A nanobody against a bacterial four helix bundle protein

Target sequence: MNFRKLIVYQKAIELVALLLPMASEVPSGHREVRDQLRRSVLSIPLNIAEGVGKVTVGDRKKFYAIARGSAMECAACVDVLRILIGGDMGRFDGADELLDEVVRMLSTMSR

Starting nanobody sequence: EVQLVESGGGLVQAGGSLRLSCVASGINIDDDVLAWYRQPPGNERDWVATIFLEVIVYADSVKGRFTVSRDNAKNTLYLQMNSLEPEDTATYYCWDADNEIWGQGTLVTVSS

Predicted complex (target, then binder):
């Protein structure tokens, strides 16, 4: 399975490990943000893996672009969570830095 | 029945070590997103670390001192805690994101 060796995939798995616990900490009155974060963060590694499985360069780039969009959605969800959860800004800053790395890599791969 | 059961808590002096276990039953945890949380006395539950596949992420407060591992054959999640400080005193919980279940917790007390 070639996609498991990709750095961007490994970092997407790291995002899942970081953001799913964070999503679970969202107050029950804001379930919509929690659900959006869960969907978007899981979408990143799935679309990377699907892109790797495509035959044509155009199809590969399409799925890498979808993964990039999902990473951008995660970043927006993290911005909302800073307000809703608060607390340790270092955890949120770490998430932002990791998301920025993933977006940069996927931007290159989707061109 | 689906359960997570933590064990290995106890009283330890500052600078000491403990290893916590979280044994799963009724589910297979091989590919699950698993985490450790802790709840200091009188405070809210704090995220400690998460493992997913080969990737482990840690809270800044425990990096370099705590190590997470998983033994899929024993269906068990571990937390190795070294260089313990009084601030690490808490009830420690394991959590499975895929099944949305918590363990009952195990108390760790670090004395100065």
């Amino acid at each position: 399975m070639n996609f498991r060796k990709l750095i961007v995939y490994q970092k997407a798995i790291e995002l899942v490990a970081l953001l799913l616990p964070m999503a679970s900490e969202v107050p029950s009155g804001h379930r919509e943000v929690r659900d959006q974060l869960r969907r978007s963060v899981l979408s990143i590694p799935l679309n990377i893996a699907e892109g790797v499985g495509k035959v044509t360069v155009g199809d590969r780039k399409k799925f890498y672009a979808i993964a990039r969009g999902s990473a951008m959605e995660c970043a927006a969800c993290v911005d909302v969570l800073r307000i809703l959860i608060g607390g340790d800004m270092g955890r949120f800053d770490g998430a932002d830095e990791l998301l920025d790395e993933v977006v940069r890599m996927l931007s290159t791969m989707s061109r | 029945e689906v359960q997570l059961v933590e064990s290995g808590g106890g009283l330890v002096q500052a600078g000491g070590s403990l290893r916590l276990s979280c044994v799963a039953s009724g589910i297979n945890i091989d590919d699950d997103v698993l985490a450790w949380y802790r709840q200091p006395p009188g405070n809210e539950r704090d995220w400690v670390a998460t493992i997913f596949l080969e990737v482990i992420v840690y809270a800044d407060s425990v990096k370099g001192r705590f190590t997470v591992s998983r033994d899929n054959a024993k269906n068990t999640l571990y937390l190795q805690m070294n260089s313990l400080e009084p601030e690490d005193t808490a009830t420690y919980y394991c959590w499975d994101a895929d099944n949305e279940i918590w363990g009952q917790g195990t108390l760790v007390t670090v004395s100065s």

The site lay along a target helix, from Ile13 to Glu25. The binder's CDR2 covered the end around target Ile13 and Ala17, while binder Val33, Tyr37, Trp47 and Trp95 gathered around target Leu20 and Pro21. Residues are numbered sequentially along each chain, without an antibody scheme, and all mutations were in the binder. Every structure and binding effect here is a computed estimate, and none was measured.

The first step was Val57Leu, in CDR2, where valine rested against target Glu14 and Ala17. This variant was predicted to be a much weaker binder than the starting design, which remained the running best. It had no reliable pose, so its contacts could not be read.

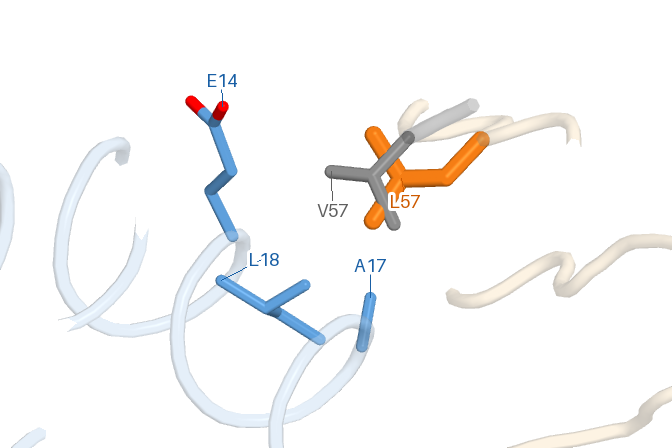
Val57Leu near target Glu14, Ala17 and Leu18, with the old side chain gray, the new one orange and target residues blue. These views use one predicted model apiece and draw its polar contacts as dashes; the description keeps to bonds found in a majority of the models.

Val57Phe next replaced the same valine, beside target Glu14 and Ala17, with an aromatic ring. The mutation was thought to leave the binder far less able to bind. Again no trustworthy pose emerged; the ring may have been too bulky to lie against the helix.

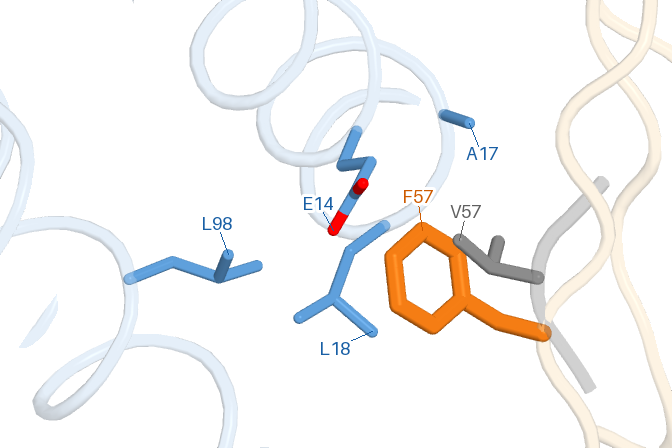
Val57Phe with target Glu14, Ala17, Leu18 and Leu98.

Val33Arg changed a CDR1 residue that packed on target Leu20. Modeling suggested that the binder lost a great deal of affinity. The complex could not be placed with confidence, but a long, charged side chain was plausibly a poor partner for leucine.

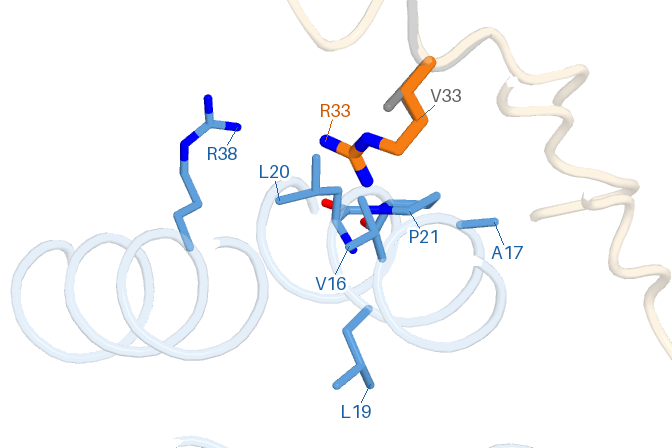
Val33Arg laid onto the earlier design's pose, near target Val16, Leu20, Pro21 and Arg38.

Val57Met offered target Glu14 and Ala17 a flexible side chain in place of valine. In the model it appeared to impair binding severely. The pose was uncertain, and flexibility apparently could not make up for extra length.

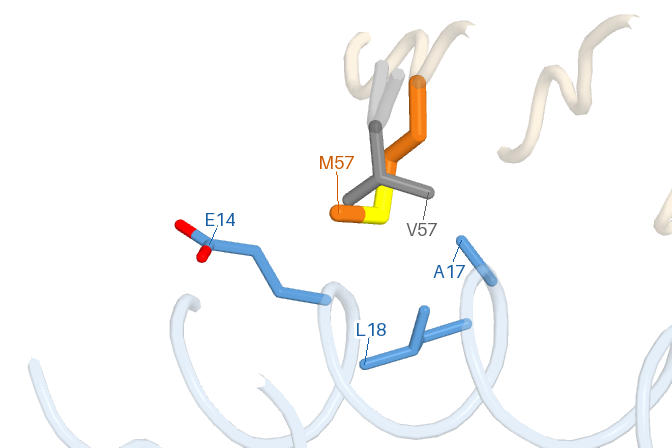
Val57Met with target Glu14, Ala17 and Leu18.

Phe52Tyr added a hydroxyl to the CDR2 ring lying on target Ile13 and Val16. It was predicted to help binding, and the variant became the running best. Tyrosine touched the same residues with no new hydrogen bond to the target, so the contacts did not explain the gain.

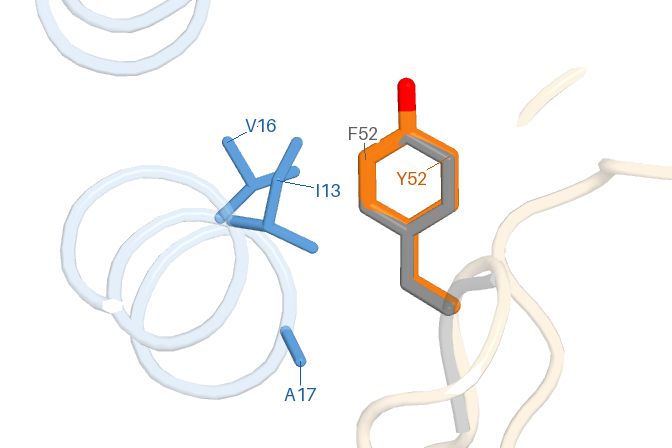
Phe52Tyr with target Ile13, Val16 and Ala17.

Val57Leu was then tried alongside Tyr52, with the valine still against target Glu14 and Ala17. Computed binding worsened sharply. Leucine packed on target Ala17 and Leu18, and binder Ala97 picked up target Leu20 and Arg38. However, binder Thr50 lost its hydrogen bond to the backbone of target Ala17, and binder Trp47 and Val55 left target Pro21 and Ile13, respectively. The longer side chain seemed to shift its neighbours out of place.

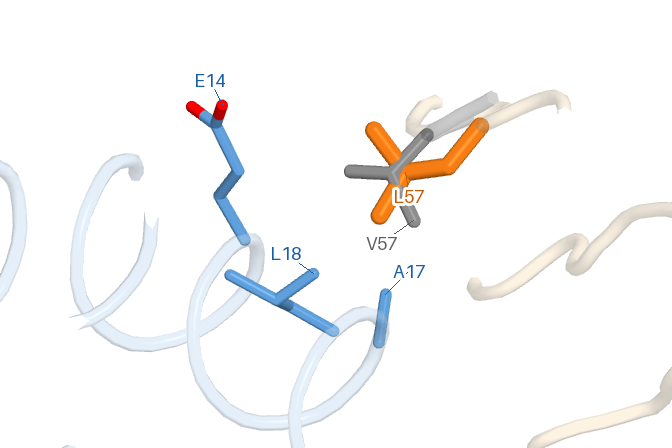
Val57Leu in the Tyr52 design, with target Glu14, Ala17 and Leu18.

Ala97Arg altered a CDR3 residue that only grazed target Arg38. The variant was predicted to be a far weaker binder than the running best. It gave no dependable pose; added bulk and a positive charge near the target's arginine were both possible causes.

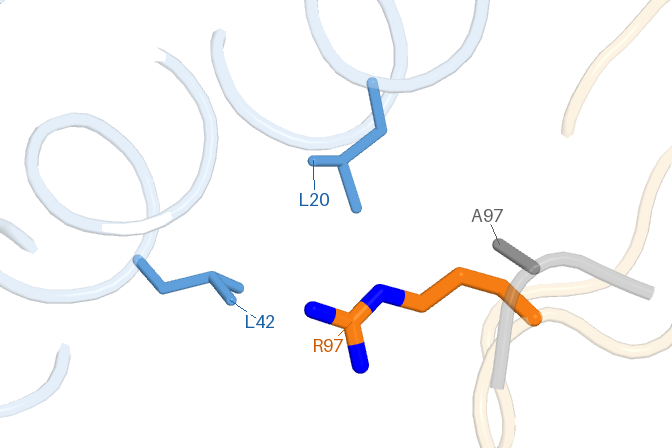
Ala97Arg with target Leu20 and Leu42.

Val57Tyr put a ring with a polar tip where valine met target Glu14 and Ala17. It was expected to leave the binder much less able to bind. No convincing pose was found, consistent with limited room at this position.

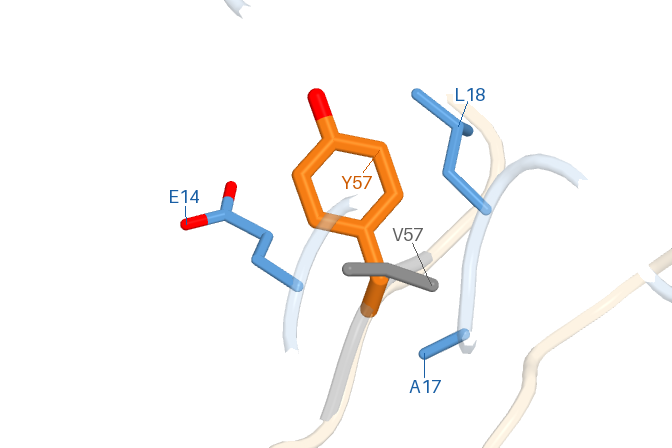
Val57Tyr laid onto the earlier design's pose, with target Glu14, Ala17 and Leu18.

Val55His changed the CDR2 valine that packed on target Ile13 and Glu14. Modeling suggested a large loss of affinity. The binder's placement was unresolved, though a larger, polar ring may have covered the isoleucine poorly.

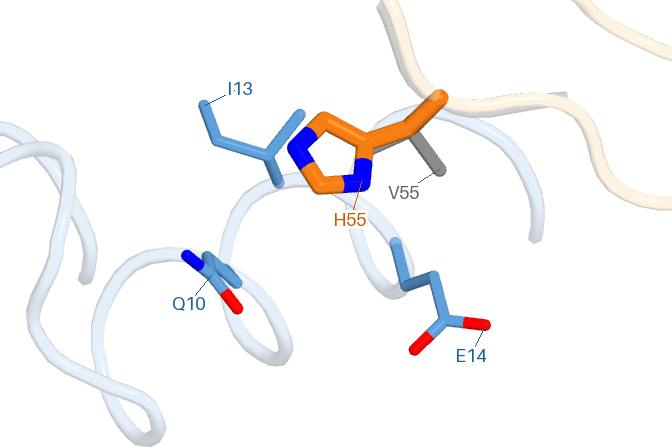
Val55His with target Gln10, Ile13 and Glu14.

Asp98Leu replaced a CDR3 aspartate that had no steady contact with the target. It appeared to enhance modeled binding and was carried forward with Tyr52. Leucine only brushed target Leu20, Arg38 and Leu42, but binder Ala97 now packed on target Leu20 and hydrogen bonded through its backbone to target Arg38. Binder Glu100 also formed a salt bridge with target Arg34. A nonpolar residue facing the target's leucines probably helped the whole loop settle.

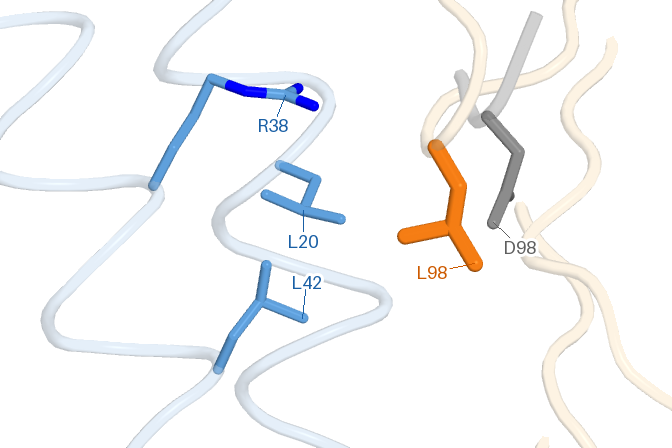
Asp98Leu with target Leu20, Arg38 and Leu42.

Val57Leu was tried on this new running best, where valine packed only on target Ala17. It was predicted to hinder binding greatly. Leucine again reached target Leu18 as well as Ala17, and binder Thr50 again lost its hydrogen bond, while binder Val33 came off target Leu20. The added contact apparently cost more valuable ones.

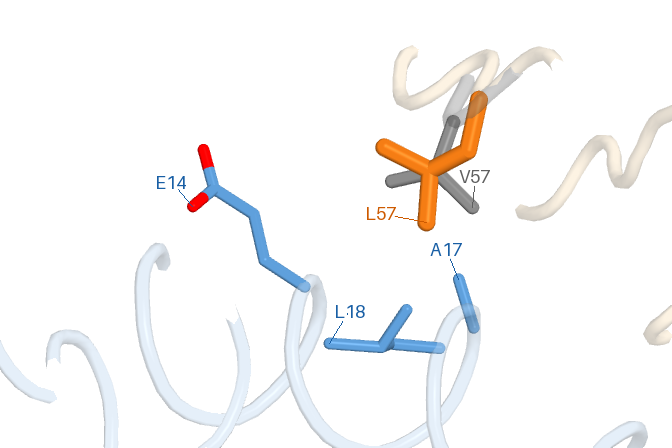
Val57Leu in the Tyr52 and Leu98 design, with target Glu14, Ala17 and Leu18.

Leu98Gly removed the side chain that lightly touched target Leu20, Arg38 and Leu42. Predicted binding worsened. Glycine made no lasting contact, and although binder Trp47 gained target Leu18, binder Ala97 and Glu100 lost their packing on target Leu20 and Arg38, respectively. This suggested that leucine contributed something beyond removing aspartate's charge, perhaps by steadying the loop.

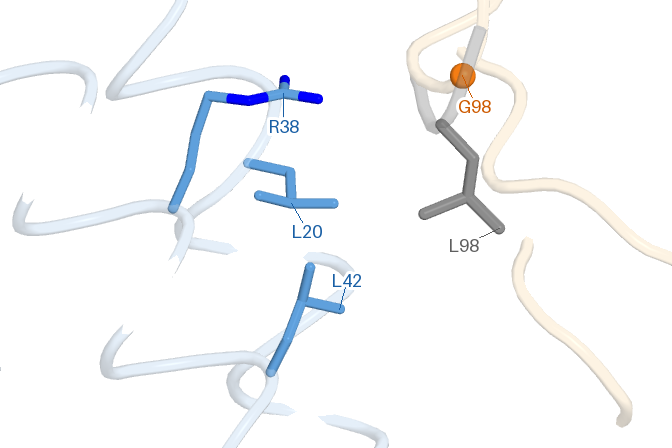
Leu98Gly with target Leu20, Arg38 and Leu42.

Ala97Ile enlarged the alanine that packed on target Leu20 and bonded through its backbone to target Arg38. The variant was computed to be a much weaker binder than the running best. Isoleucine touched target Leu20 and Pro21, but the backbone bond disappeared. Binder Trp95 lost those same packing partners, and binder Tyr37 lost its hydrogen bond to target Ser24, pointing to crowding.

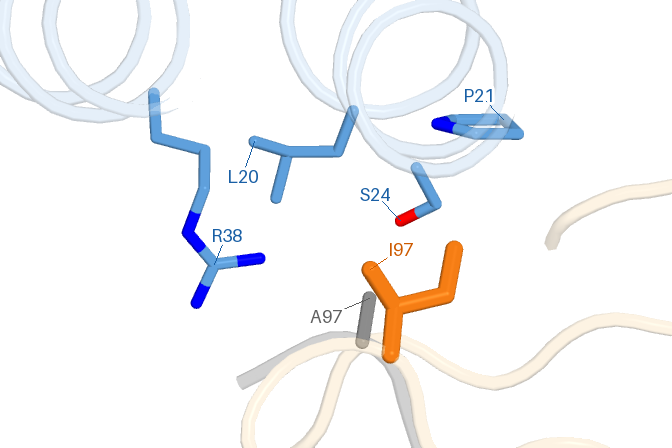
Ala97Ile with target Leu20, Pro21, Ser24 and Arg38.

Tyr52Phe took the hydroxyl back off the ring on target Ile13 and Val16. It was thought to leave the binder about as able to bind as before, and Tyr52 stayed. The contacts were unchanged, so the hydroxyl's earlier advantage seemed not to carry over to this background.

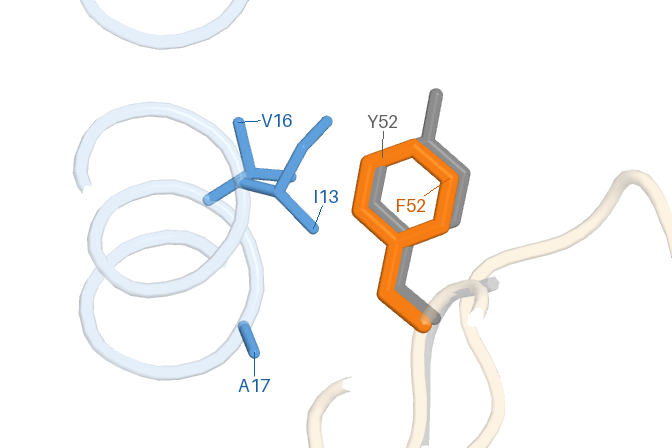
Tyr52Phe with target Ile13, Val16 and Ala17.

Thr50Leu replaced the CDR2 threonine that packed on target Ala17 and Pro21 and hydrogen bonded to the Ala17 backbone. Modeling suggested that the binder lost much of its affinity. There was no reliable pose to inspect, but leucine is larger and lacks a hydroxyl, and either difference could have mattered.

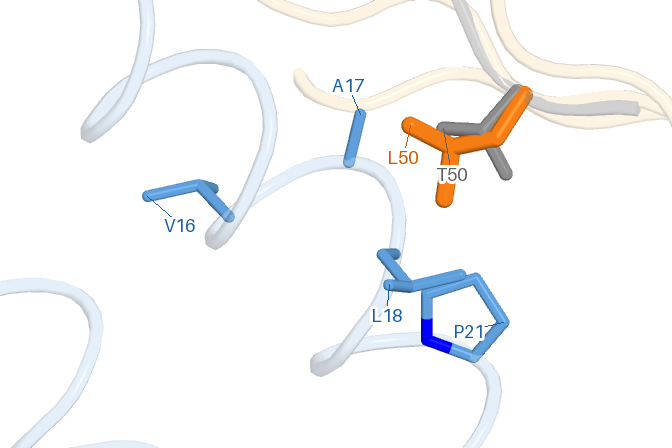
Thr50Leu laid onto the earlier design's pose, with target Val16, Ala17, Leu18 and Pro21.

Trp95Tyr reduced the CDR3 ring that lay on target Leu20, Pro21 and Ser24. It appeared to enhance binding in the model and joined Tyr52 and Leu98 in the running best. Tyrosine kept target Pro21 and Ser24 but gave up Leu20. Binder Ala35 and Ala97 gained contact with target Pro21, while binder Trp47 traded that proline for target Leu18. The smaller ring probably let the alanines close in.

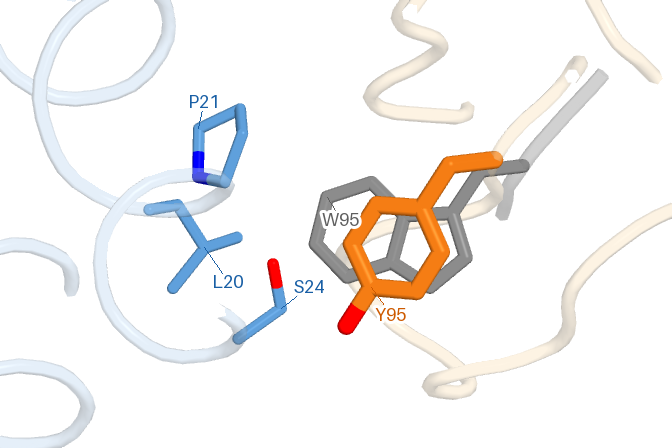
Trp95Tyr with target Leu20, Pro21 and Ser24.

Ala97Leu followed, the alanine now packing on target Leu20 and Pro21 and bonding through its backbone to target Arg38. It was predicted to hinder binding. Leucine kept all these contacts and binder Trp47 regained target Pro21, but binder Ala35 and Tyr37 lost their packing on that proline, and Tyr37 lost its bond to target Ser24. The extra volume likely held them away.

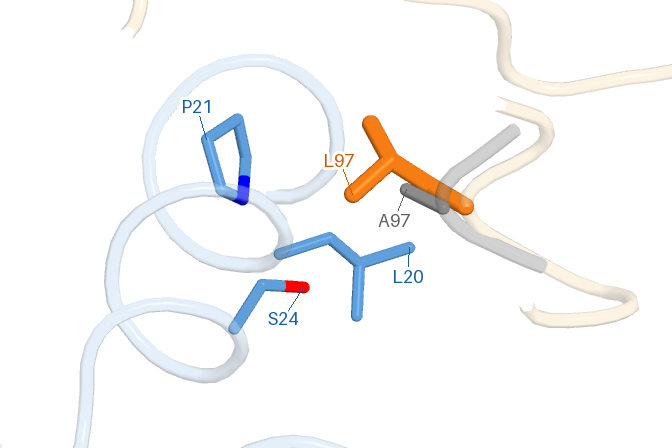
Ala97Leu with target Leu20, Pro21 and Ser24.

Ala97Gln put a polar side chain in place of the same alanine, beside target Leu20, Pro21 and Arg38. Computed binding worsened greatly. Glutamine kept alanine's contacts and added a hydrogen bond to target Ser24, but binder Tyr37 lost its bonds to target Ser24 and Glu25. Binder Trp47 replaced binder Ala35 on target Pro21. As with the other larger residues here, size seemed to be the problem, and a new hydrogen bond did not offset it.

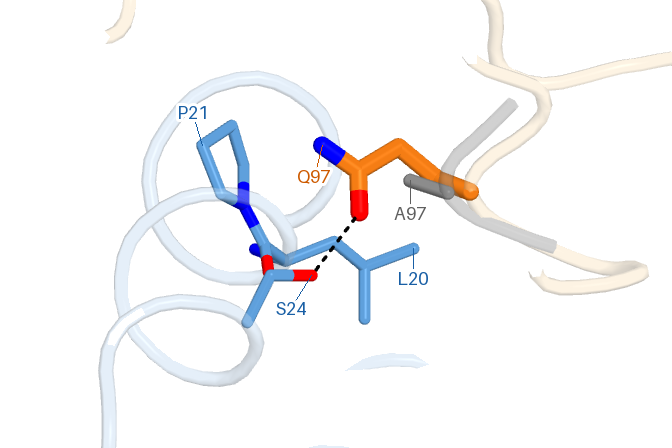
Ala97Gln with target Leu20, Pro21 and Ser24.

Tyr52Phe was tried with Tyr95 in place, the residue at 52 still resting on target Ile13 and Val16. The variant was predicted to be essentially no different from the running best, which was kept. Phenylalanine made the same contacts, suggesting that the ring did most of the work.

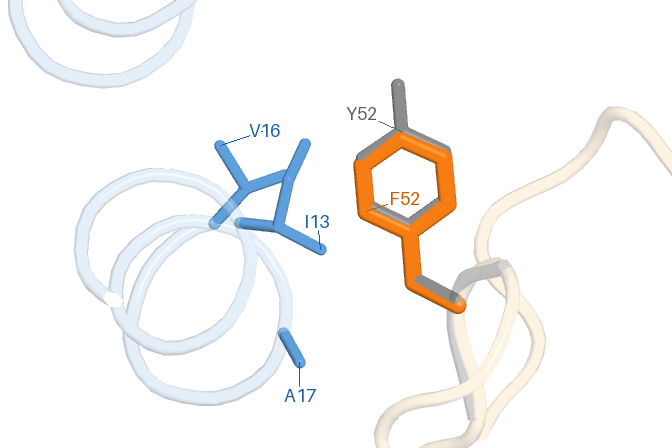
Tyr52Phe in the Tyr95 design, with target Ile13, Val16 and Ala17.

The best design overall carried Phe52Tyr, Trp95Tyr and Asp98Leu. It had a confidently modeled interface and was predicted to bind far better than the start.

Its sequence: EVQLVESGGGLVQAGGSLRLSCVASGINIDDDVLAWYRQPPGNERDWVATIYLEVIVYADSVKGRFTVSRDNAKNTLYLQMNSLEPEDTATYYCYDALNEIWGQGTLVTVSS

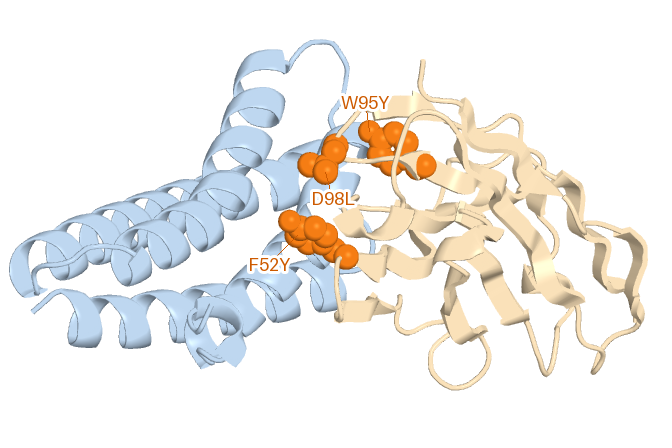
The whole final complex, with the target pale blue, the binder pale orange and side chains that differ from the start as orange spheres.

Against this target, the predictions favored a close fit of mostly uncharged side chains along the helix. In CDR2 that meant tyrosine or phenylalanine at 52 over target Ile13 and Val16, compact valines at 55 and 57, and Thr50 bonding to the backbone of target Ala17. Around target Leu20 and Pro21, they favored binder Val33, tyrosine over tryptophan at 95, and alanine at 97. Leucine suited position 98, where it ended up packing on target Leu20 and Leu42, with the backbone of both 97 and 98 bonding to target Arg38.

Other binder residues contributed contacts but were never mutated: Ala35 on target Pro21, Trp47 on target Leu18 and Arg91, Leu53 on target Ile13, and Glu100, finally paired with target Arg38. So did binder Tyr37, with hydrogen bonds to target Ser24, Glu25 and the Pro21 backbone. Binder Asp60 sat near the like charge of target Asp88, an untested possible liability.

The predictions disfavored every larger residue tried at 57 and 97, along with arginine at 33, leucine at 50, histidine at 55, and aspartate or glycine at 98. Above all, they argued against adding a contact at the expense of the hydrogen bonds made by binder Thr50 and Tyr37.